The target is an acylphosphatase from Psychromonas, or possibly one domain of it, with the sequence: MEEQDIQYVYKAIVKGKVQGVGFRYFTSKQAKRFNVLGHAKNLQDGSVEVLMLAKKASLLSLIQWLENGPETAIVESFEGEFIDVTEIGDEKPSGFSCL

The starting binder is a nanobody (VHH), with the sequence: QVQLQESGGGLVQAGGSLRLSCVASGRTLSTLLNVWFRQAPGKERKFVAAIERDDTHYAESVKGRFTISRDNAKNTVHLQMNSLKPEDTAVYYCHSFDLRTGKGYWGKGTQVTVSS

Predicted complex (target, then binder):
């Protein structure tokens, strides 16, 4: 397996004016463009959870975009971490979902 | 320069329908992500619906009542709004976004007022 084919999982919590402003939708479109699987999920406290599964270069590209998000959103904090791929269990995403 | 012009707004009673249009000049809409946002008085601008190629997406509050579509021959995006409610009252903005370049364009908005 080539090093560039290794898959990473990154889980982030995005806070700010990020719900109802197109954030999940624009994130899903950029994720598709960068070949990133996962989801953007609205949380009850008004934040968005973003789970990303991709090759490292693809993942970093989406993270860079997410630091500011779409112009209709205001990202006040972006905090995430790499997690082991085994922690997402057998329910690996097959696309990028808005939840 | 890309210019977007909305039309079709107005006053309508609850339960009624309106069809908004957004006509573009300076660029072909079929190559862009096309989005409707709305802004109620004193509120933040909120996502309503989007179309990219044949993929559509809707805010939960409008799903099943609103339909976004594109007429490529007229370089126009439409929002068909059915079963309108007073909470749909807002200025509706057409927004086009180039996913490749990150450039976005906004129309001036059209007022929709839904009376009870």

Residues are numbered sequentially along each chain, not by an antibody scheme. The site centers on a target helix bearing the aromatic Y25 and F26, followed by K29, Q30 and R33. The nanobody meets this helix with residues from its CDR loops, while its framework reaches the target loops at G20 to G22 and at E71 and T72, as well as K17 on a strand. All structures and effects on binding described here come from computation, and none has been measured. Each mutant is compared with the parent, meaning the best design up to that point.

The first mutant combines F to L at position 97 with L to S at position 99, both in CDR3. In the parent, F97 rests against the target's F26, while L99 lies along K29 and Q30 and forms a backbone hydrogen bond with R33. The pair is computed to be strongly unfavorable, and no reliable pose emerges. Shrinking both side chains may leave the helix poorly covered, but their effects cannot be separated.

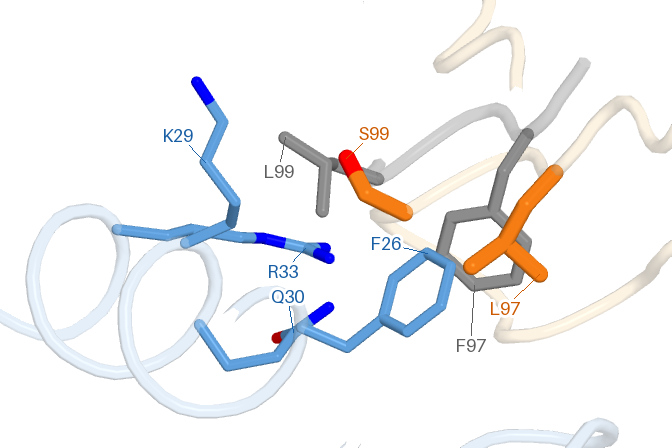
F to L at 97 and L to S at 99 beside the target's F26, K29, Q30 and R33, with old side chains in gray, new ones in orange and target residues in blue. In every panel, a dashed line is a polar contact in that particular model; some don't hold up in repeat predictions, and the text doesn't count them.

In CDR2, H to M at position 57 replaces a ring that touches the target's Y25 and C98. This mutant is less likely to bind, by the model. Methionine keeps both partners and the binder's D55 gains a backbone hydrogen bond with Y25, although framework K46 leaves the target's G20. These small shifts offer no clear explanation.

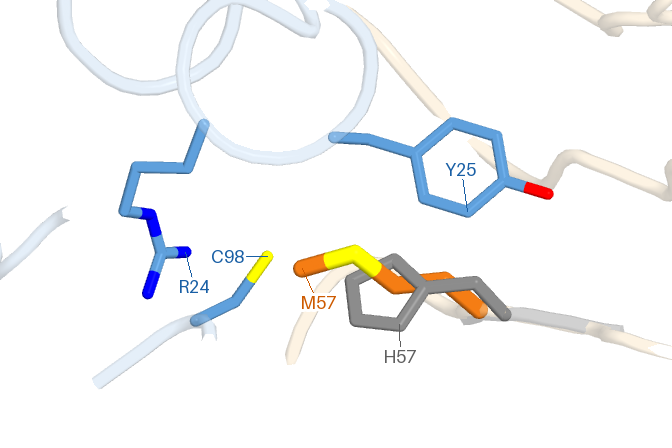
H to M at 57, with the target's R24, Y25 and C98.

H to I at position 57 alters the same contact with Y25 and C98. The substitution is computed to be very unfavorable, and the binder's placement becomes uncertain. Isoleucine branches close to the backbone and may fit this space less well than histidine or the flexible methionine.

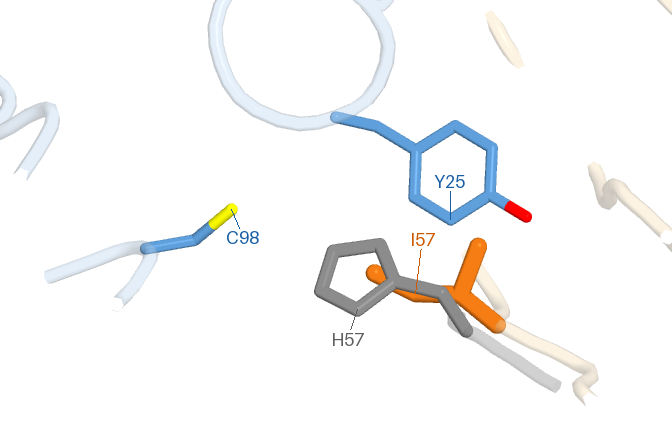
H to I at 57, with the target's Y25 and C98.

Nearby, D to Y at position 55 replaces an aspartate that forms a salt bridge with the target's K29. By the model, the mutant is far less likely to bind. No dependable complex is predicted, plausibly because a neutral ring cannot balance the lysine's charge.

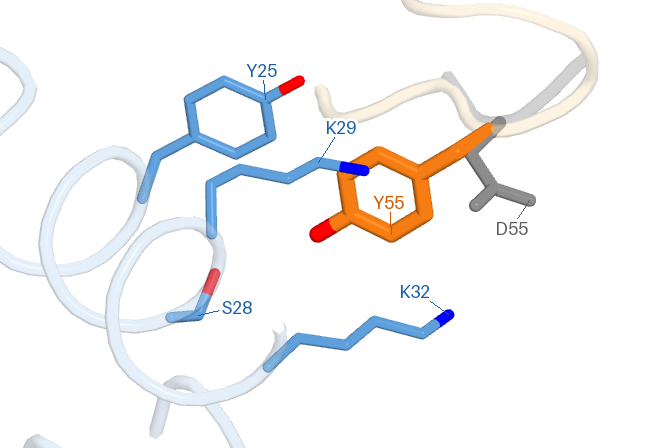
D to Y at 55, overlaid on the parent's pose, with the target's Y25, S28, K29 and K32.

F to M at position 97 changes only the ring that meets the target's F26. The computed effect is unfavorable. M97 still reaches F26, the binder's F37 now touches it too, and L99 adds a backbone hydrogen bond with Q30. The additional contacts do not account for the decline.

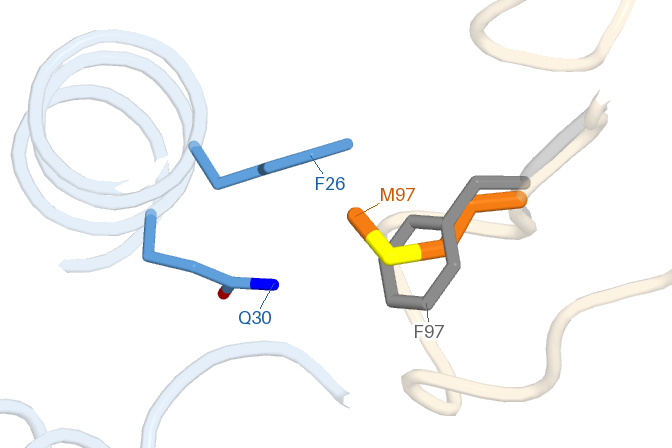
F to M at 97, with the target's F26 and Q30.

Another mutant joins A to V at position 50 with F to N at position 97, whose original side chains touch the target's Y25 and F26, respectively. Together they are computed to be highly unfavorable, leaving no well-defined pose. Valine may crowd Y25, but the loss cannot be assigned to either substitution alone.

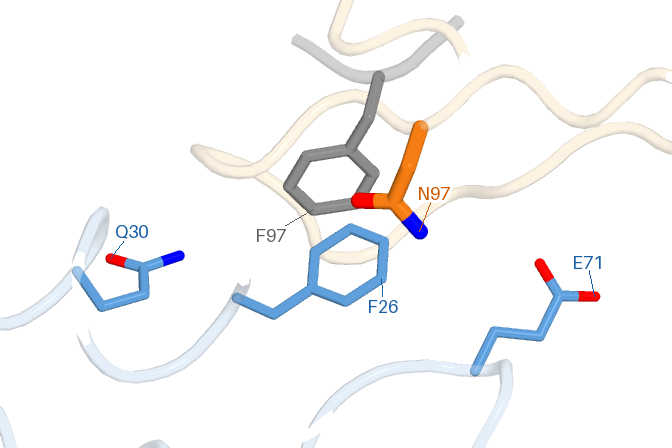
F to N at 97, one of the two substitutions, with the target's F26, Q30 and E71.

D to L at position 55 is paired with L to M at position 99. The aspartate pairs with the target's K29, and the leucine spans K29, Q30 and R33. This mutant is much less likely to bind, by the model, which cannot place it with confidence. The missing negative charge is a reasonable suspect, though the methionine may contribute.

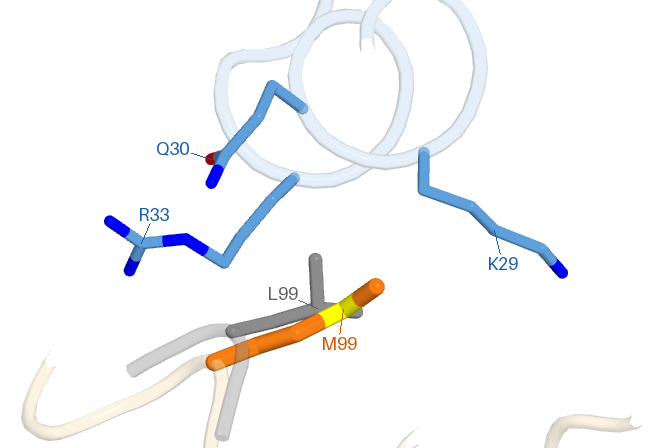
L to M at 99, overlaid on the parent's pose, with the target's K29, Q30 and R33.

A to L at position 50 enlarges the methyl group that sits against the target's Y25. The change is computed to be unfavorable. The nanobody adopts a different pose, in which L50 touches the target's V21 instead, suggesting that the original arrangement has no room for leucine.

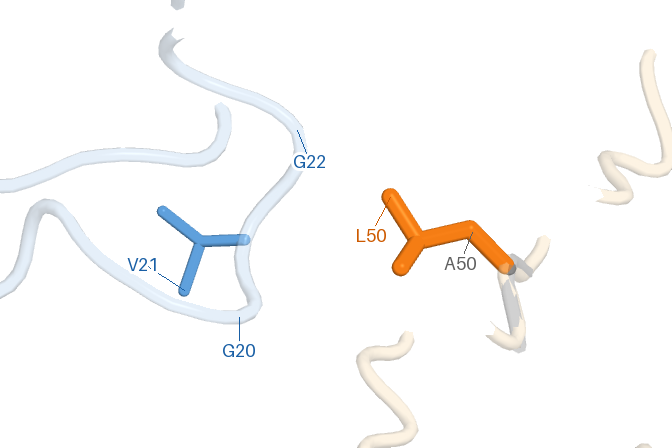
A to L at 50, with the parent overlaid on the mutant's pose and the target's G20, V21 and G22 drawn.

A to S at position 50 adds just a hydroxyl to that same contact with Y25. The model makes this mutant far less likely to bind and yields no trustworthy pose. Burying a hydroxyl without a hydrogen-bond partner is costly, so the position may need a side chain that is nonpolar as well as small.

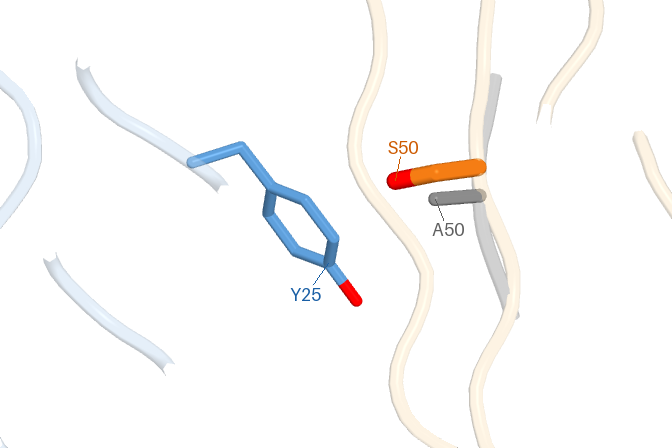
A to S at 50, with the target's Y25.

D to F at position 55 exchanges the partner of the target's K29 for a nonpolar ring. It is computed to be strongly unfavorable, with no settled binding mode. As with tyrosine, aromatic surface appears to be a poor substitute for the salt bridge.

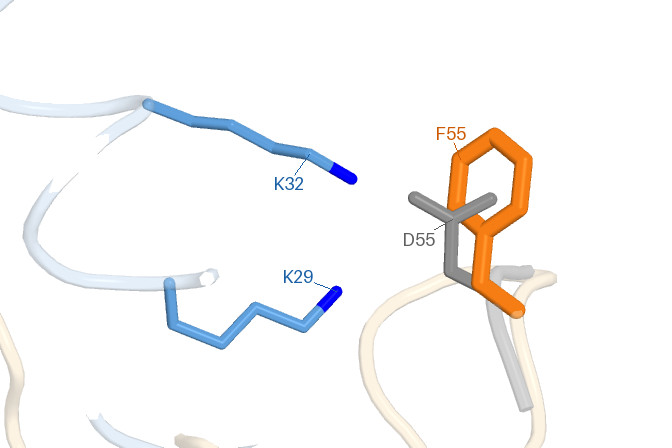
D to F at 55, with the target's K29 and K32.

With H to T at position 57, a short polar residue takes the place of the histidine lying against the target's Y25 and C98. Binding is much less likely, by the model, and the pose is unresolved. Threonine shares isoleucine's early branch, and neither may have the shape or reach to bridge these two residues.

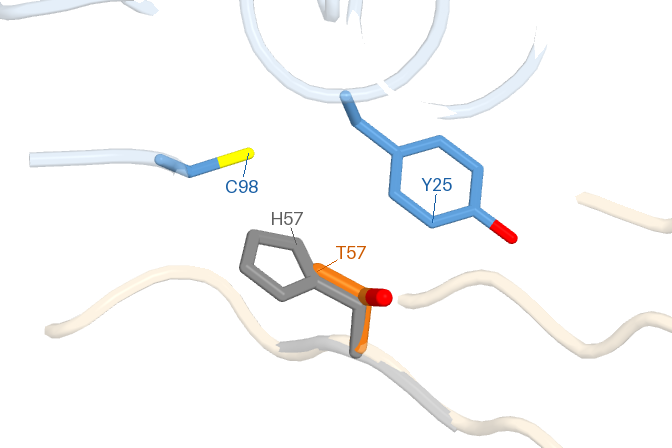
H to T at 57, overlaid on the parent's pose, with the target's Y25 and C98.

D to T at position 55 puts a neutral residue of similar size where aspartate meets the target's K29. The computed result is very unfavorable, again without a reliable complex. Since a small polar residue fares as poorly as the large rings, the common cause is probably loss of charge.

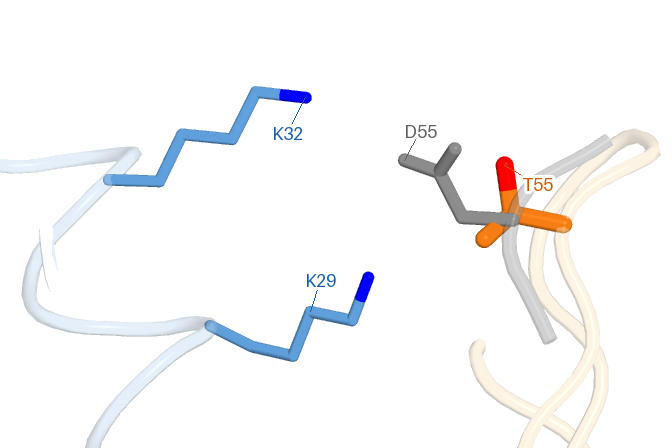
D to T at 55, with the target's K29 and K32.

In CDR1, T to P at position 28 alters a residue with no persistent target contact. The substitution is computed to be favorable, and this mutant becomes the parent. P28 also stays clear of the target, and the binder's K46 loses its contact with G20, so the contacts do not explain the gain. Proline restricts the backbone and may steady the loop in a useful shape.

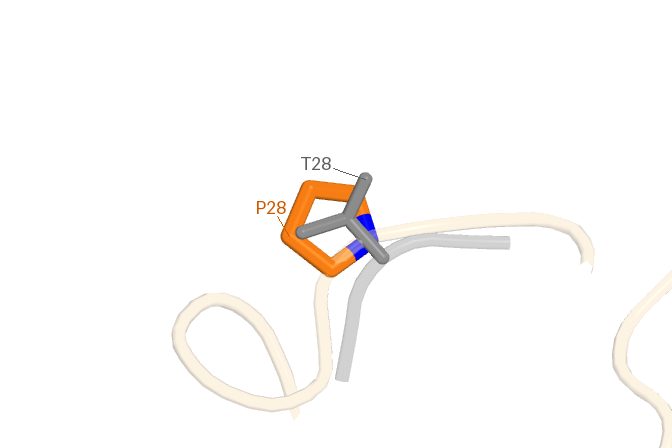
T to P at 28, with no target residue near enough to be drawn.

On this parent, L to V at position 33 is combined with H to M at position 57. L33 now touches the target's Y25, F26 and K29, and H57 touches Y25 and C98. The mutant is about as likely to bind as the parent, by the model, and is not carried forward. V33 keeps the aromatic pair but not K29, and M57 keeps the histidine's partners. The binder's F37 reaches V21 and its E52 gains a backbone hydrogen bond with Y25. Against this, its F47 leaves Y25, its W106 no longer packs against E71, and its R53 approaches the target's similarly charged K32. These changes may roughly cancel.

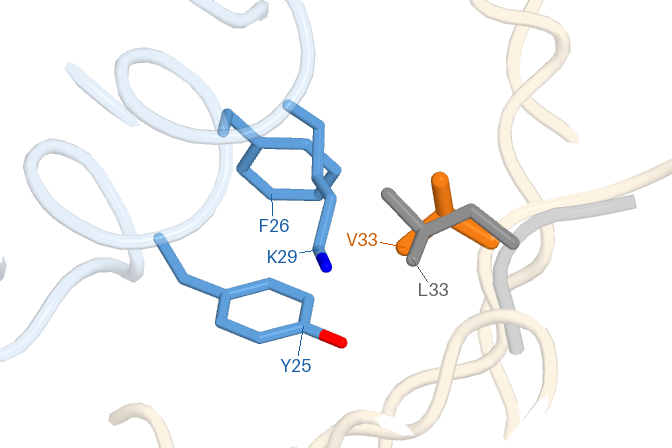
L to V at 33, one of the two substitutions, with the target's Y25, F26 and K29.

H to M at position 57 is then made alone on the P28 parent, at the contact with the target's Y25 and C98. It is computed to be strongly unfavorable. Both contacts persist, the binder's E52 and D55 gain backbone hydrogen bonds with Y25, and D55 settles against K29, while its F47 loses Y25. The contacts give little reason for so large a drop, but comparison with the preceding mutant suggests that V33 offsets the cost of M57.

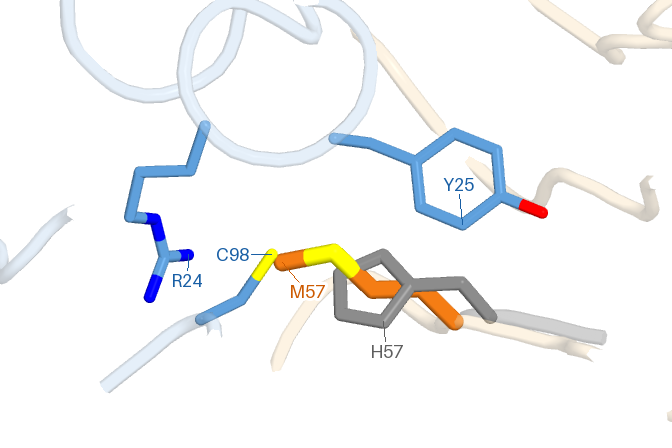
H to M at 57 on the P28 parent, with the target's R24, Y25 and C98.

D to F at position 55 is also repeated on this parent, replacing the residue salt-bridged to the target's K29. The mutant is less likely to bind, by the model. This time a pose is obtained, with the binder's K46 back against G20, but F55 makes no lasting contact with the target. The ring apparently supplies nothing in return for the lost charge pair.

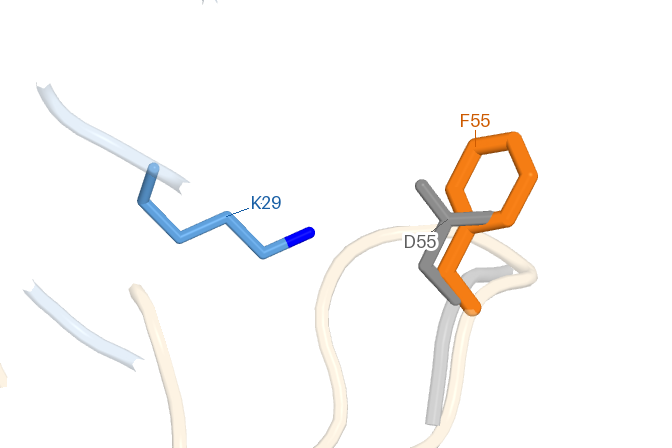
D to F at 55 on the P28 parent, with the target's K29.

H to M at position 57 is next coupled with F to N at position 97, where the parent touches the target's Y25 and C98 through histidine and F26 through phenylalanine. The combination is computed to be favorable and becomes the parent. Each new residue keeps its predecessor's partners. The binder's E52 and D55 form backbone hydrogen bonds with Y25 and its F37 reaches V21, while its F47, L99 and W106 lose their packing against Y25, Q30 and E71, respectively. Because M57 alone is strongly unfavorable on the same parent, N97 makes the difference in this setting, although it is never tested by itself. A smaller residue against F26 may let the binder settle into a position that suits the methionine.

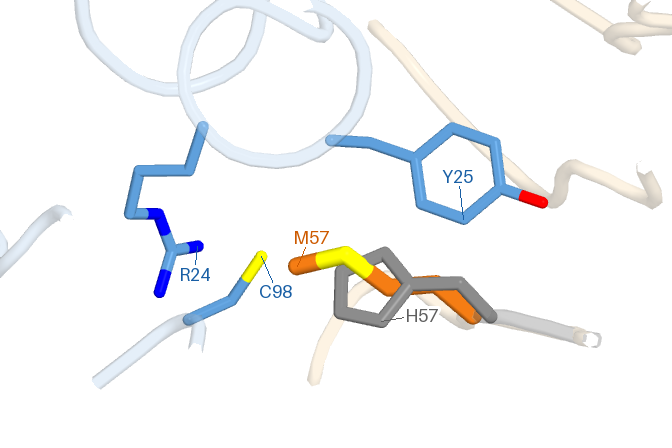
H to M at 57, one of the two substitutions, with the target's R24, Y25 and C98.

With P28, M57 and N97 in place, L to V at position 33 shortens a side chain touching the target's Y25, F26 and K29. By the model, this mutant is more likely to bind, and it becomes the parent. V33 retains Y25 and F26 and withdraws from K29. A compact residue may fit the aromatic pair better while leaving room for the lysine to meet the binder's acidic residues. This agrees with valine's earlier benefit alongside M57.

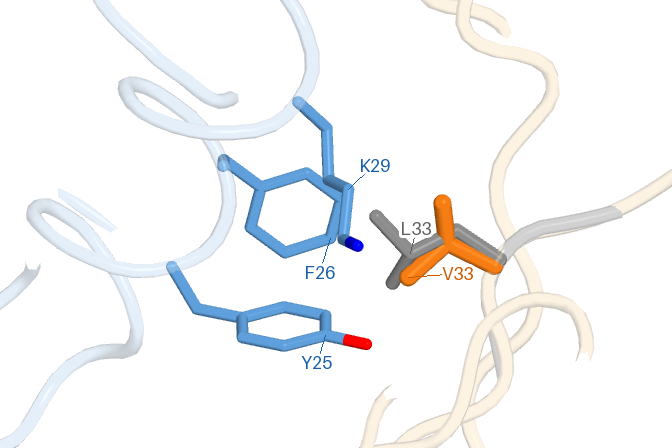
L to V at 33, with the target's Y25, F26 and K29.

In CDR3, R to F at position 100 replaces an arginine that only grazes the target's R33. The substitution is computed to be essentially neutral, so the parent is retained. F100 lies against R33 and the binder's H95 gains contact with T72. An aromatic ring can stack with arginine, but here the contact may be too peripheral to matter.

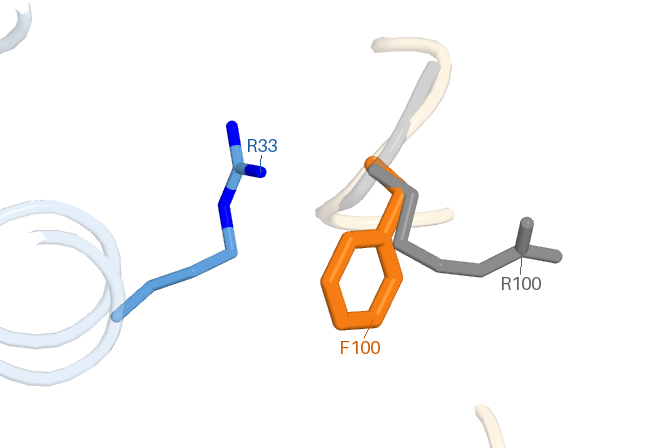
R to F at 100, with the target's R33.

The best design therefore carries T to P at position 28, L to V at position 33, H to M at position 57 and F to N at position 97. By the model, it is far more likely to bind than the starting nanobody, and its interface is predicted with confidence. Its sequence is: QVQLQESGGGLVQAGGSLRLSCVASGRPLSTLVNVWFRQAPGKERKFVAAIERDDTMYAESVKGRFTISRDNAKNTVHLQMNSLKPEDTAVYYCHSNDLRTGKGYWGKGTQVTVSS

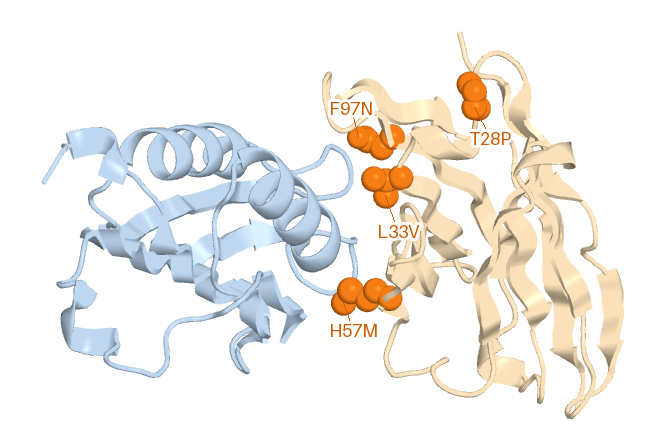
The whole final complex, with the target in pale blue, the binder in pale orange and the side chains that differ from the start as orange spheres.

The predictions favor a binder that fits closely around the target's Y25 and F26 and answers the neighboring lysines with negative charge. In the best design, the binder's E52 and D55 both pair with K29, and D55 also reaches K32. Position 55 is best kept acidic, since every neutral replacement fares worse. Position 50 favors alanine against Y25, with larger or polar residues to be avoided. Compact valines at 33 and 35 cover the aromatic pair, and proline is favored at 28, away from the interface.

At position 57, the predictions disfavor short, branched side chains against the target's Y25 and C98, and support methionine only in company, best with N97 and V33. Position 97 touches F26 but need not be aromatic in that combination. The binder's L99 covers the helix from F26 to R33, though its role is never tested alone. The framework also supplies contacts that no mutant probes, with E44 paired to the target's K17, F47 along G20 to G22, and F37 and W106 against T72. Additional contacts do not by themselves improve predicted binding at this site, so substitutions around Y25 and F26 are best judged in combination.